# Exploring a minibinder against a DinB-like protein

The target is a DinB-like domain-containing protein from Gemmatimonadota.

Target sequence: MKTLLEPADLESALERIARIRPDTPRRWGRMTPHGMVCHLTDAFLGCLGDRPIPDHSTLLGRTAMRFVAATVPMPWPRGVATVAEADQEKSGTQPGDFAEDVQKLREVTEAFVSRLDPETMRHPIFGRMSRAQWGRWGYRHIDHHARQFGL

Starting minibinder: EPPLVPLTKEHLRAMRKVYKTNRKHLRSIRRKAKSKKLSPEKREFYRNHARILAIILRRMKRYLQ

Predicted structure:
Amino acid sequence: MKTLLEPADLESALERIARIRPDTPRRWGRMTPHGMVCHLTDAFLGCLGDRPIPDHSTLLGRTAMRFVAATVPMPWPRGVATVAEADQEKSGTQPGDFAEDVQKLREVTEAFVSRLDPETMRHPIFGRMSRAQWGRWGYRHIDHHARQFGL
Amino acid sequence: EPPLVPLTKEHLRAMRKVYKTNRKHLRSIRRKAKSKKLSPEKREFYRNHARILAIILRRMKRYLQ
Repeated sequence: MKTLLEPADLESALERIARIRPDTPRRWGRMTPHGMVCHLTDAFLGCLGDRPIPDHSTLLGRTAMRFVAATVPMPWPRGVATVAEADQEKSGTQPGDFAEDVQKLREVTEAFVSRLDPETMRHPIFGRMSRAQWGRWGYRHIDHHARQFGL
Repeated sequence: EPPLVPLTKEHLRAMRKVYKTNRKHLRSIRRKAKSKKLSPEKREFYRNHARILAIILRRMKRYLQ
């Protein structure tokens, strides 16, 4: 299974998402290309604690959803709602300059890997995860949105 | 439905446990989604959760056949 903890997988994920353009067509949902960039950044900053997101975890999130998201290579369901704090139509970070926001996403994703600490980090939906689960989730979150935009 | 991605025997063993537990959760969530004791917002919350869980369980069942 791919993981952000492997340098080749991290670089491959970042290269895929860096192909995003302001006019890249989406395959599902309502997210714009720029909104997706901001969403991924918000998610990683939230997990690091740099941008606090309230705990939204539930028994379902900590069991079946975490299992699919971070434990096995099953495809993620399309259209899972994101939390308001990472939703660009709600209180998520608003788009600024596209190129700067894409560069920020790379930097934040690299910081997520280098600063990863399972003892202090908690996913707002899935709760606590192992180091291996965090690495798999990180890759699969990027992969999910890359697929959303045909990347 | 997407194609099945190969899983290890360890993953399948863990999936069987998650599947059995969450079949019961799905029934409970569906009851809450219909409960007139709950607000419309809470009923919608449980309806959305039931939809996601049903998709997950249907995919797991394909692996566990």

All structures and outcomes here are computed, not measured, with each effect judged by comparing predicted interfaces.

## Pro6→Gly

This mutant ranks lower than the starting design, which remains the parent, meaning the best design so far. Pro6, in the binder's N-terminal loop, only grazes the target's Pro73, and with glycine the complex cannot be modelled reliably. Glycine may loosen the loop, but that remains a guess.

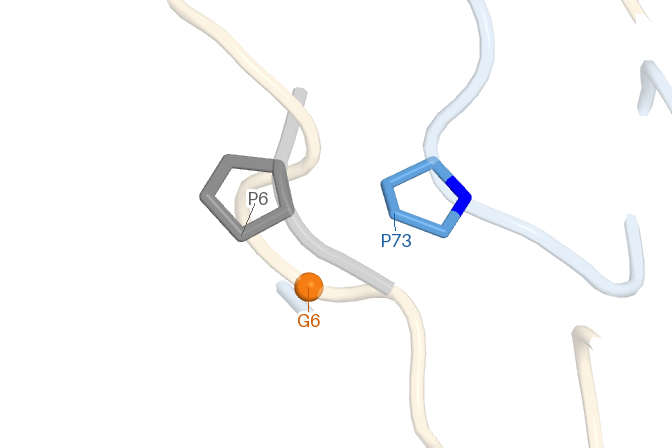
Pro6→Gly near target Pro73, with the mutant laid onto the parent's pose: the old side chain is gray, the new one orange and target residues blue. Throughout, dashed lines are the polar contacts of just the one model drawn; the discussion ignores those that don't recur across predictions.

## Met15→Leu

Predicted affinity falls, so Met15 stays. From the binder's first helix, methionine reaches the target's Phe67 and Met74, while leucine reaches only Phe67. Binder Ile56 also loses touch with target Ala64. Both side chains are hydrophobic, but the shorter, branched one may fit this space less well.

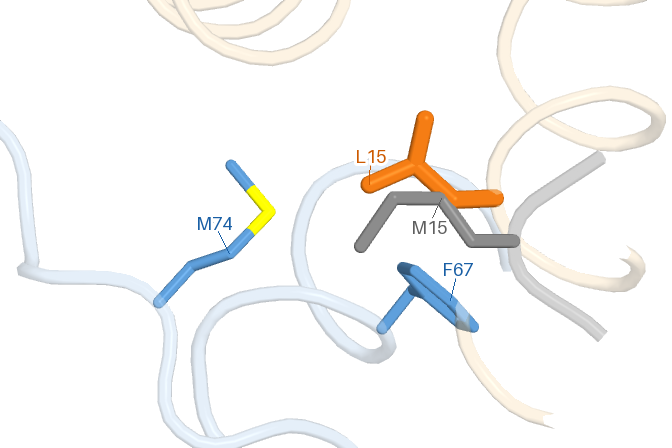
Met15→Leu with target Phe67 and Met74.

## His49→Gln

The modelled interaction gets much stronger, and this mutant becomes the parent. His49, on the binder's second helix, rests against the target's Leu60. Glutamine keeps that contact and also meets target Thr58, forming a hydrogen bond that probably accounts for the gain. Binder Met15 slips away from target Met74, so that contact is evidently dispensable here.

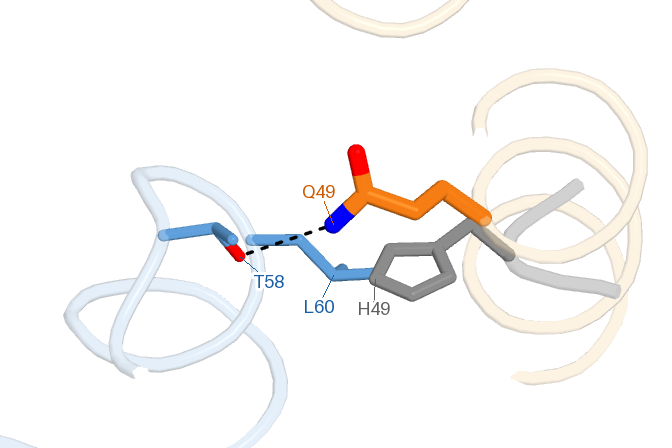
His49→Gln with target Thr58 and Leu60.

## Met15→Phe

The mutant ranks far lower and is dropped. The parent's methionine lies against the target's Phe67, but phenylalanine yields no trustworthy placement of the binder, leaving no new contacts to compare. Together with the leucine result, this suggests that the site prefers a slender, flexible chain.

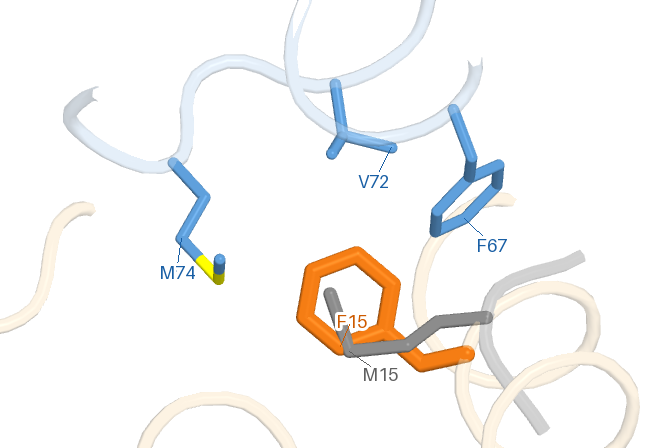
Met15→Phe with target Phe67, Val72 and Met74.

## Ile55→Glu

Predicted affinity rises, and Glu55 is carried forward. This second-helix position touched the target's Pro77 in the starting design, but the current parent has no consistent contact here, and neither does the mutant. Binder Ile52 even loses target Met65. The contacts don't explain the gain, though a charged side chain may suit an exposed spot better than a greasy one.

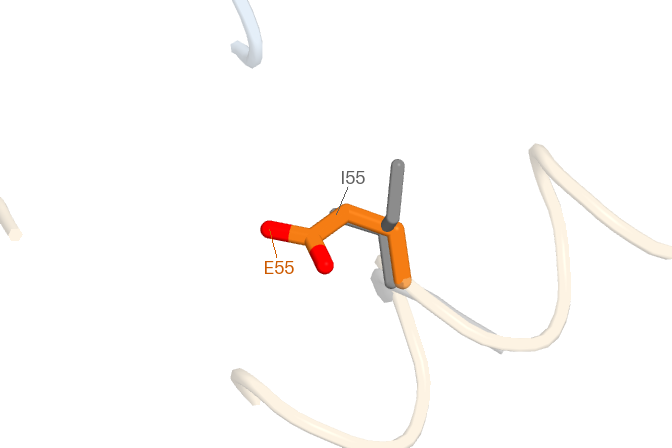
Ile55→Glu, with no target residue close enough to draw.

## Ile29→Tyr

This mutant ranks higher and takes over as parent. Ile29, on the binder's first helix, makes no lasting contact, whereas the longer tyrosine just brushes the target's Leu59 and Leu60. Its ring may give these leucines some extra cover, although so light a touch makes the explanation tentative.

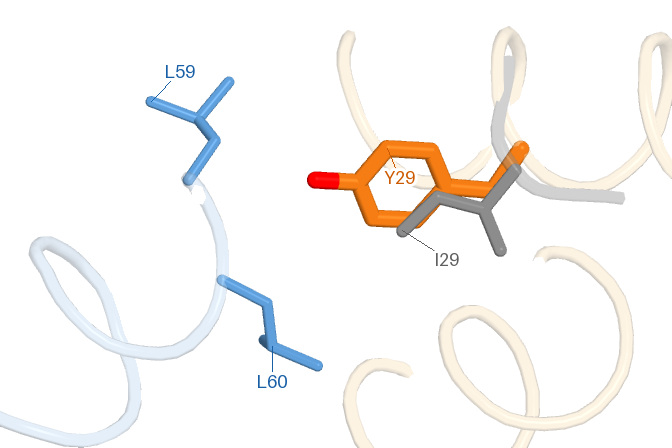
Ile29→Tyr with target Leu59 and Leu60.

## Ile52→Phe

Predicted affinity falls sharply, and the parent is kept. Ile52, in the second helix, leans on the target's Leu60, and phenylalanine extends this to Met65 and Val80. Elsewhere, binder Leu4 engages target Pro73 and Pro75, while binder Val5 loses Pro75 and binder Arg59 loses target Met74. The ring may be nudging the binder out of its preferred position, despite reaching more of the target.

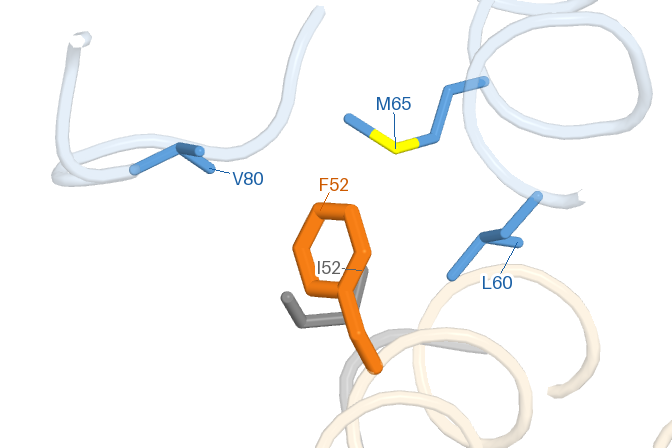
Ile52→Phe with target Leu60, Met65 and Val80.

## Arg59→Phe

The modelled interaction gets much weaker, so Arg59 is retained. This second-helix arginine lies along the target's Met74 and Pro77 and hydrogen-bonds to the backbone of Pro75. Phenylalanine touches the same residues but cannot make that bond, and new contacts from binder Met15, Ile52 and Ile56 don't compensate. The missing bond could matter, as could the change in shape and the loss of charge.

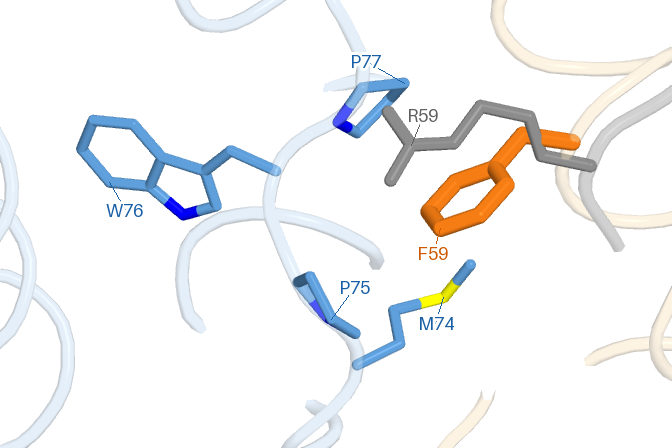
Arg59→Phe with target Met74, Pro75, Trp76 and Pro77.

## Tyr29→Val

Valine ranks lower, leaving Tyr29 in place. The light touch on the target's Leu59 and Leu60 disappears, although binder His25 picks up Leu60. Both isoleucine and valine stop short of the target from here, which supports the idea that tyrosine helps through its reach.

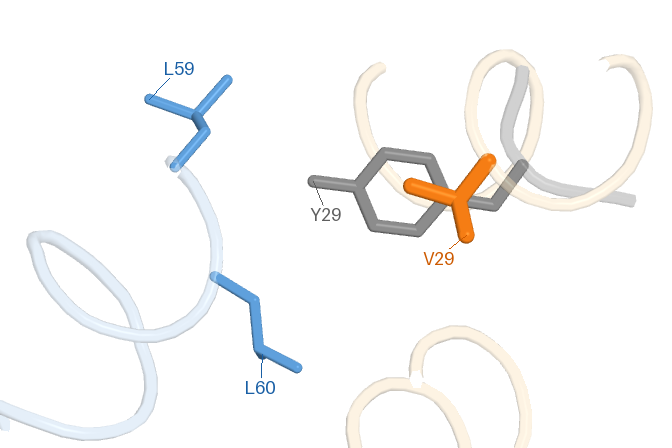
Tyr29→Val with target Leu59 and Leu60.

## Tyr63→Thr

Predicted affinity falls, and the mutation is discarded. Near the end of the second helix, Tyr63 sits against the target's Met74, which threonine hardly reaches. Binder Arg59 also loses Met74 while Met15 regains it, and binder Leu4 replaces Val5 against target Pro75. A broad aromatic ring is probably a better partner for methionine than a small polar side chain.

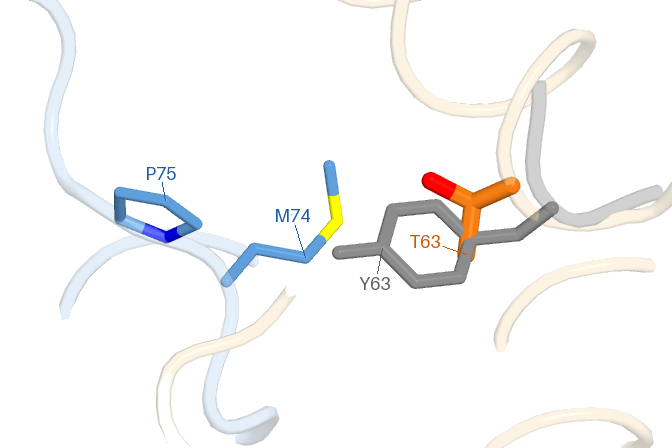
Tyr63→Thr with target Met74 and Pro75.

## Pro3→Trp

The modelled interaction weakens, so Pro3 stays. In the binder's N-terminal loop, proline skims the target's Pro75. Tryptophan presses against both Pro75 and target Arg147, but binder Val5 loses its own hold on Pro75. The new contacts may not repay that loss or the loss of proline's stiffness.

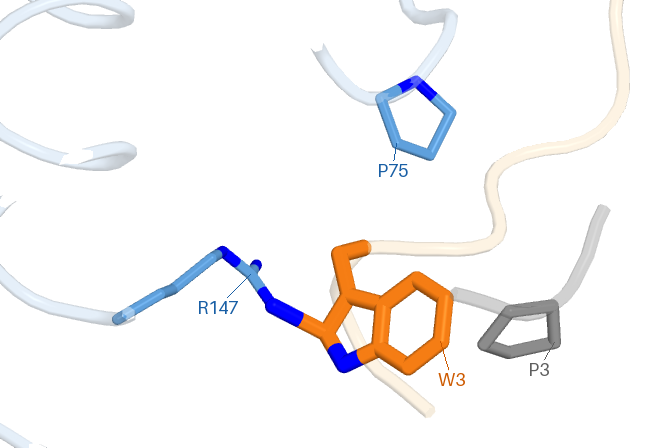
Pro3→Trp with target Pro75 and Arg147, the old binder laid onto the new pose.

## His11→Gln

The ranking is essentially unchanged, and the parent stands. His11, early in the first helix, contacts the target's Val72 and Pro73, while glutamine keeps only Val72. A polar side chain of similar length seems to be enough, with the Pro73 contact contributing little.

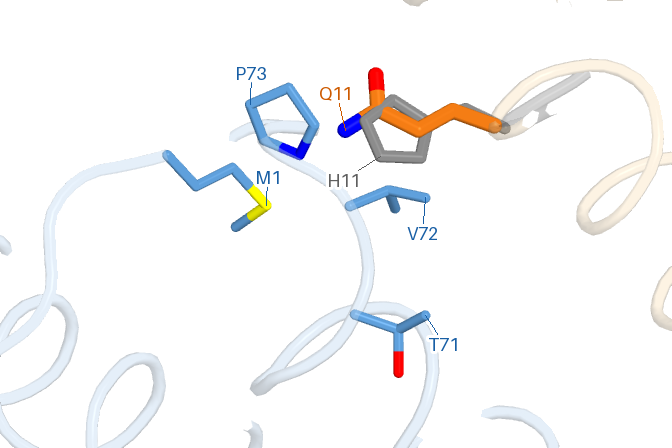
His11→Gln with target Met1, Thr71, Val72 and Pro73.

## His11→Val

Here predicted affinity falls steeply, and histidine is kept. Valine gives up the target's Val72 and only grazes Thr71 and Pro73. The binder's N-terminal contacts rearrange, its Asn22 loses a hydrogen bond to target Thr63, and its His25 leaves target Leu59. Since glutamine is tolerated, reaching Val72 may be what helps seat the first helix.

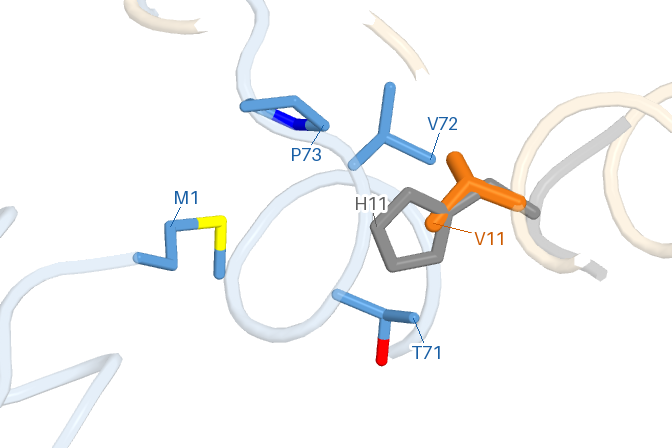
His11→Val with target Met1, Thr71, Val72 and Pro73.

## Arg59→Tyr

This mutant ranks far below the parent and is set aside. Like arginine, tyrosine contacts the target's Met74 and Pro77 and hydrogen-bonds to the Pro75 backbone. It also nestles against Pro75, and binder Leu7, Met15 and Tyr29 gain contacts. The contacts don't explain the drop, but a missing hydrogen bond cannot be why both aromatics fare poorly. Arginine's charge or flexibility is the likelier asset.

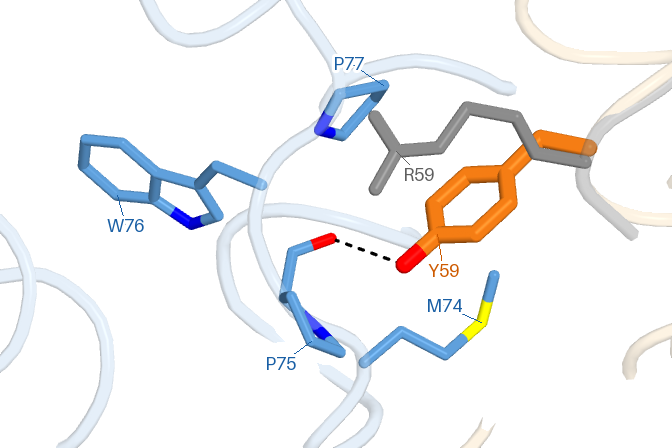
Arg59→Tyr with target Met74, Pro75, Trp76 and Pro77.

## Val5→Phe

The modelled interaction gets weaker, so Val5 remains. From the binder's N-terminal loop, valine spans the target's Pro73 and Pro75, whereas phenylalanine meets only Pro75. A compact branched side chain appears to fit against these prolines better than a large ring.

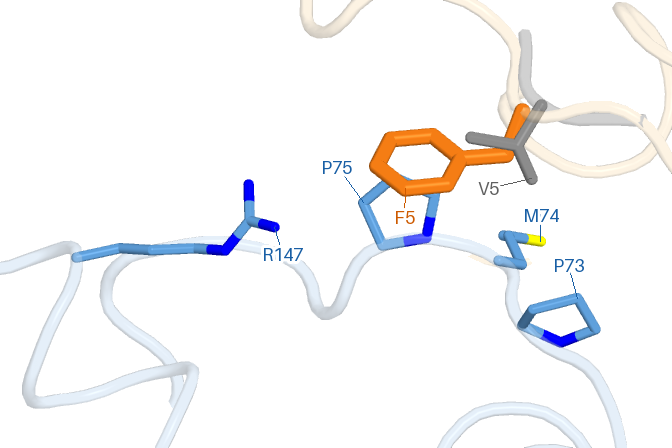
Val5→Phe with target Pro73, Met74, Pro75 and Arg147.

## Gln49→Leu

Predicted affinity takes a large fall, and Gln49 is retained. Leucine preserves the contact with the target's Leu60 but cannot hydrogen-bond to Thr58. Histidine also lacked that bond and also ranked far below glutamine, which makes a good case that the bond is what counts here.

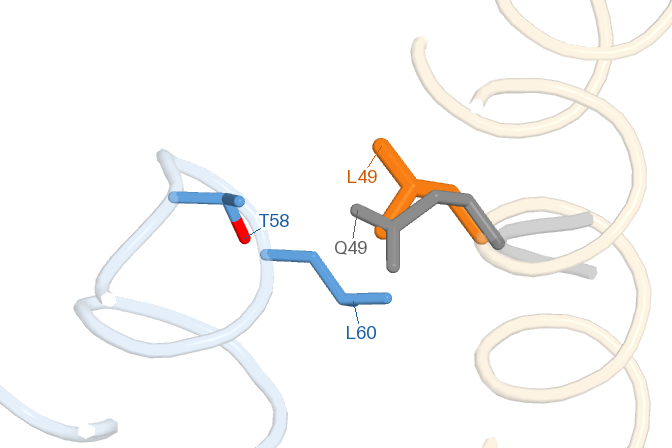
Gln49→Leu with target Thr58 and Leu60.

## Pro6→Phe

Predicted affinity holds about steady, and the parent is unchanged. Both side chains make only glancing contact with the target's Pro73. Proline itself is therefore not required at this loop position, and the earlier result may reflect glycine's unusual backbone freedom.

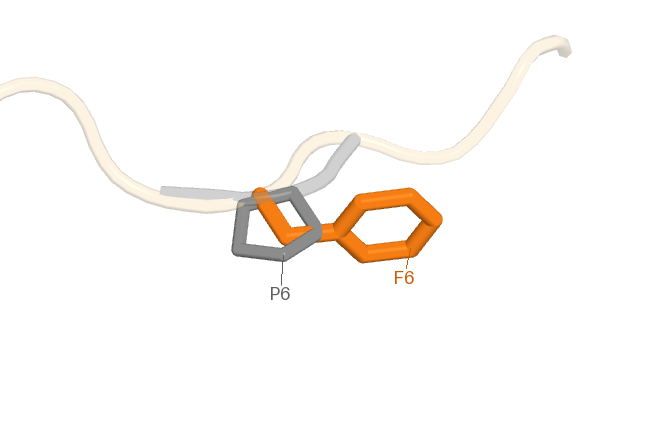
Pro6→Phe, with no target residue close enough to draw.

## Pro3→Ile

The mutant ranks lower and is not kept. Proline's faint contact with the target's Pro75 disappears, and isoleucine finds no replacement. Tryptophan makes more contact here and isoleucine less, yet both rank lower, hinting that proline's value lies in shaping the binder's loop.

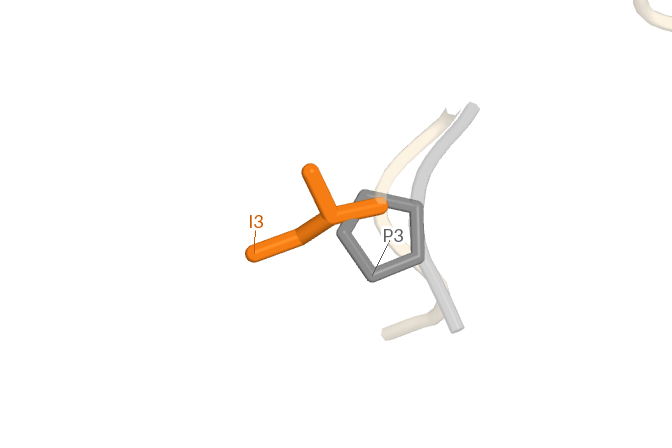
Pro3→Ile, with no target residue close enough to draw.

## Ile56→Thr

The modelled interaction becomes far weaker, so Ile56 stays. From the second helix, isoleucine fits against the target's Ala64 and Met65, while threonine only skims Ala64 and Val68. Binder Leu4 also moves onto target Pro73 and Pro75 as Val5 loses Pro75. A smaller, more polar side chain probably leaves this hydrophobic patch poorly filled.

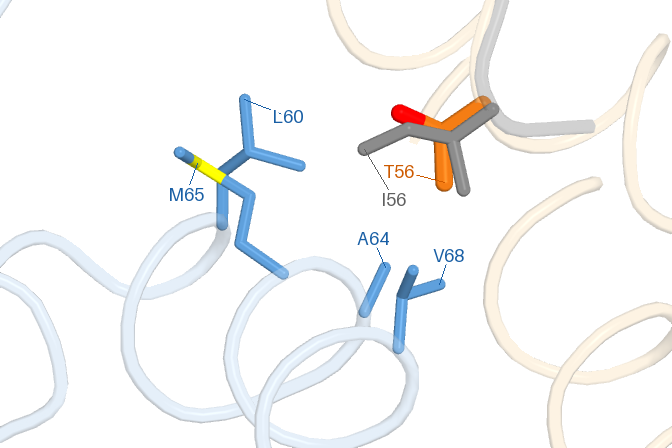
Ile56→Thr with target Leu60, Ala64, Met65 and Val68.

## The final design

The best design carries His49→Gln, Ile55→Glu and Ile29→Tyr. It ranks far higher than the starting design, and its interface is predicted with confidence.

Final sequence: EPPLVPLTKEHLRAMRKVYKTNRKHLRSYRRKAKSKKLSPEKREFYRNQARILAEILRRMKRYLQ

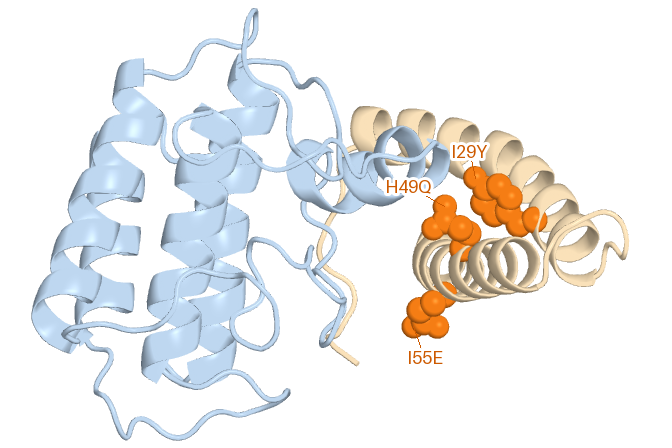
The whole final complex, with the target pale blue, the binder pale orange and the side chains that differ from the start as orange spheres.

## What this target wants from a binder

The predictions favor a binder that covers the hydrophobic stretch from target Leu59 to Pro77, with well-placed polar groups at its edges. The clearest preference is for glutamine at binder position 49, hydrogen-bonded to target Thr58. At binder position 59, they favor arginine over aromatics beside the target's Met74, Pro75 and Pro77.

Between these anchors, the models prefer hydrophobic side chains of the right shape: flexible Met15 against target Phe67, Ile52 against Leu60, Ile56 against Ala64 and Met65, and aromatic Tyr63 against Met74. Binder Ala14, Val18, Leu53 and Met60 also line this surface, but were not varied.

Around the rim, the predictions favor histidine or glutamine at binder position 11 to reach target Val72, a long tyrosine at 29, and glutamate over isoleucine at 55. In the binder's loop, they favor Pro3 and a compact Val5 near the target's prolines.

They disfavor phenylalanine at binder positions 5, 15 and 52, small side chains at 11, 29, 56 and 63, and glycine at 6. Extra contact alone is a poor guide, since several bulky mutants touch more of the target and still have lower predicted affinity.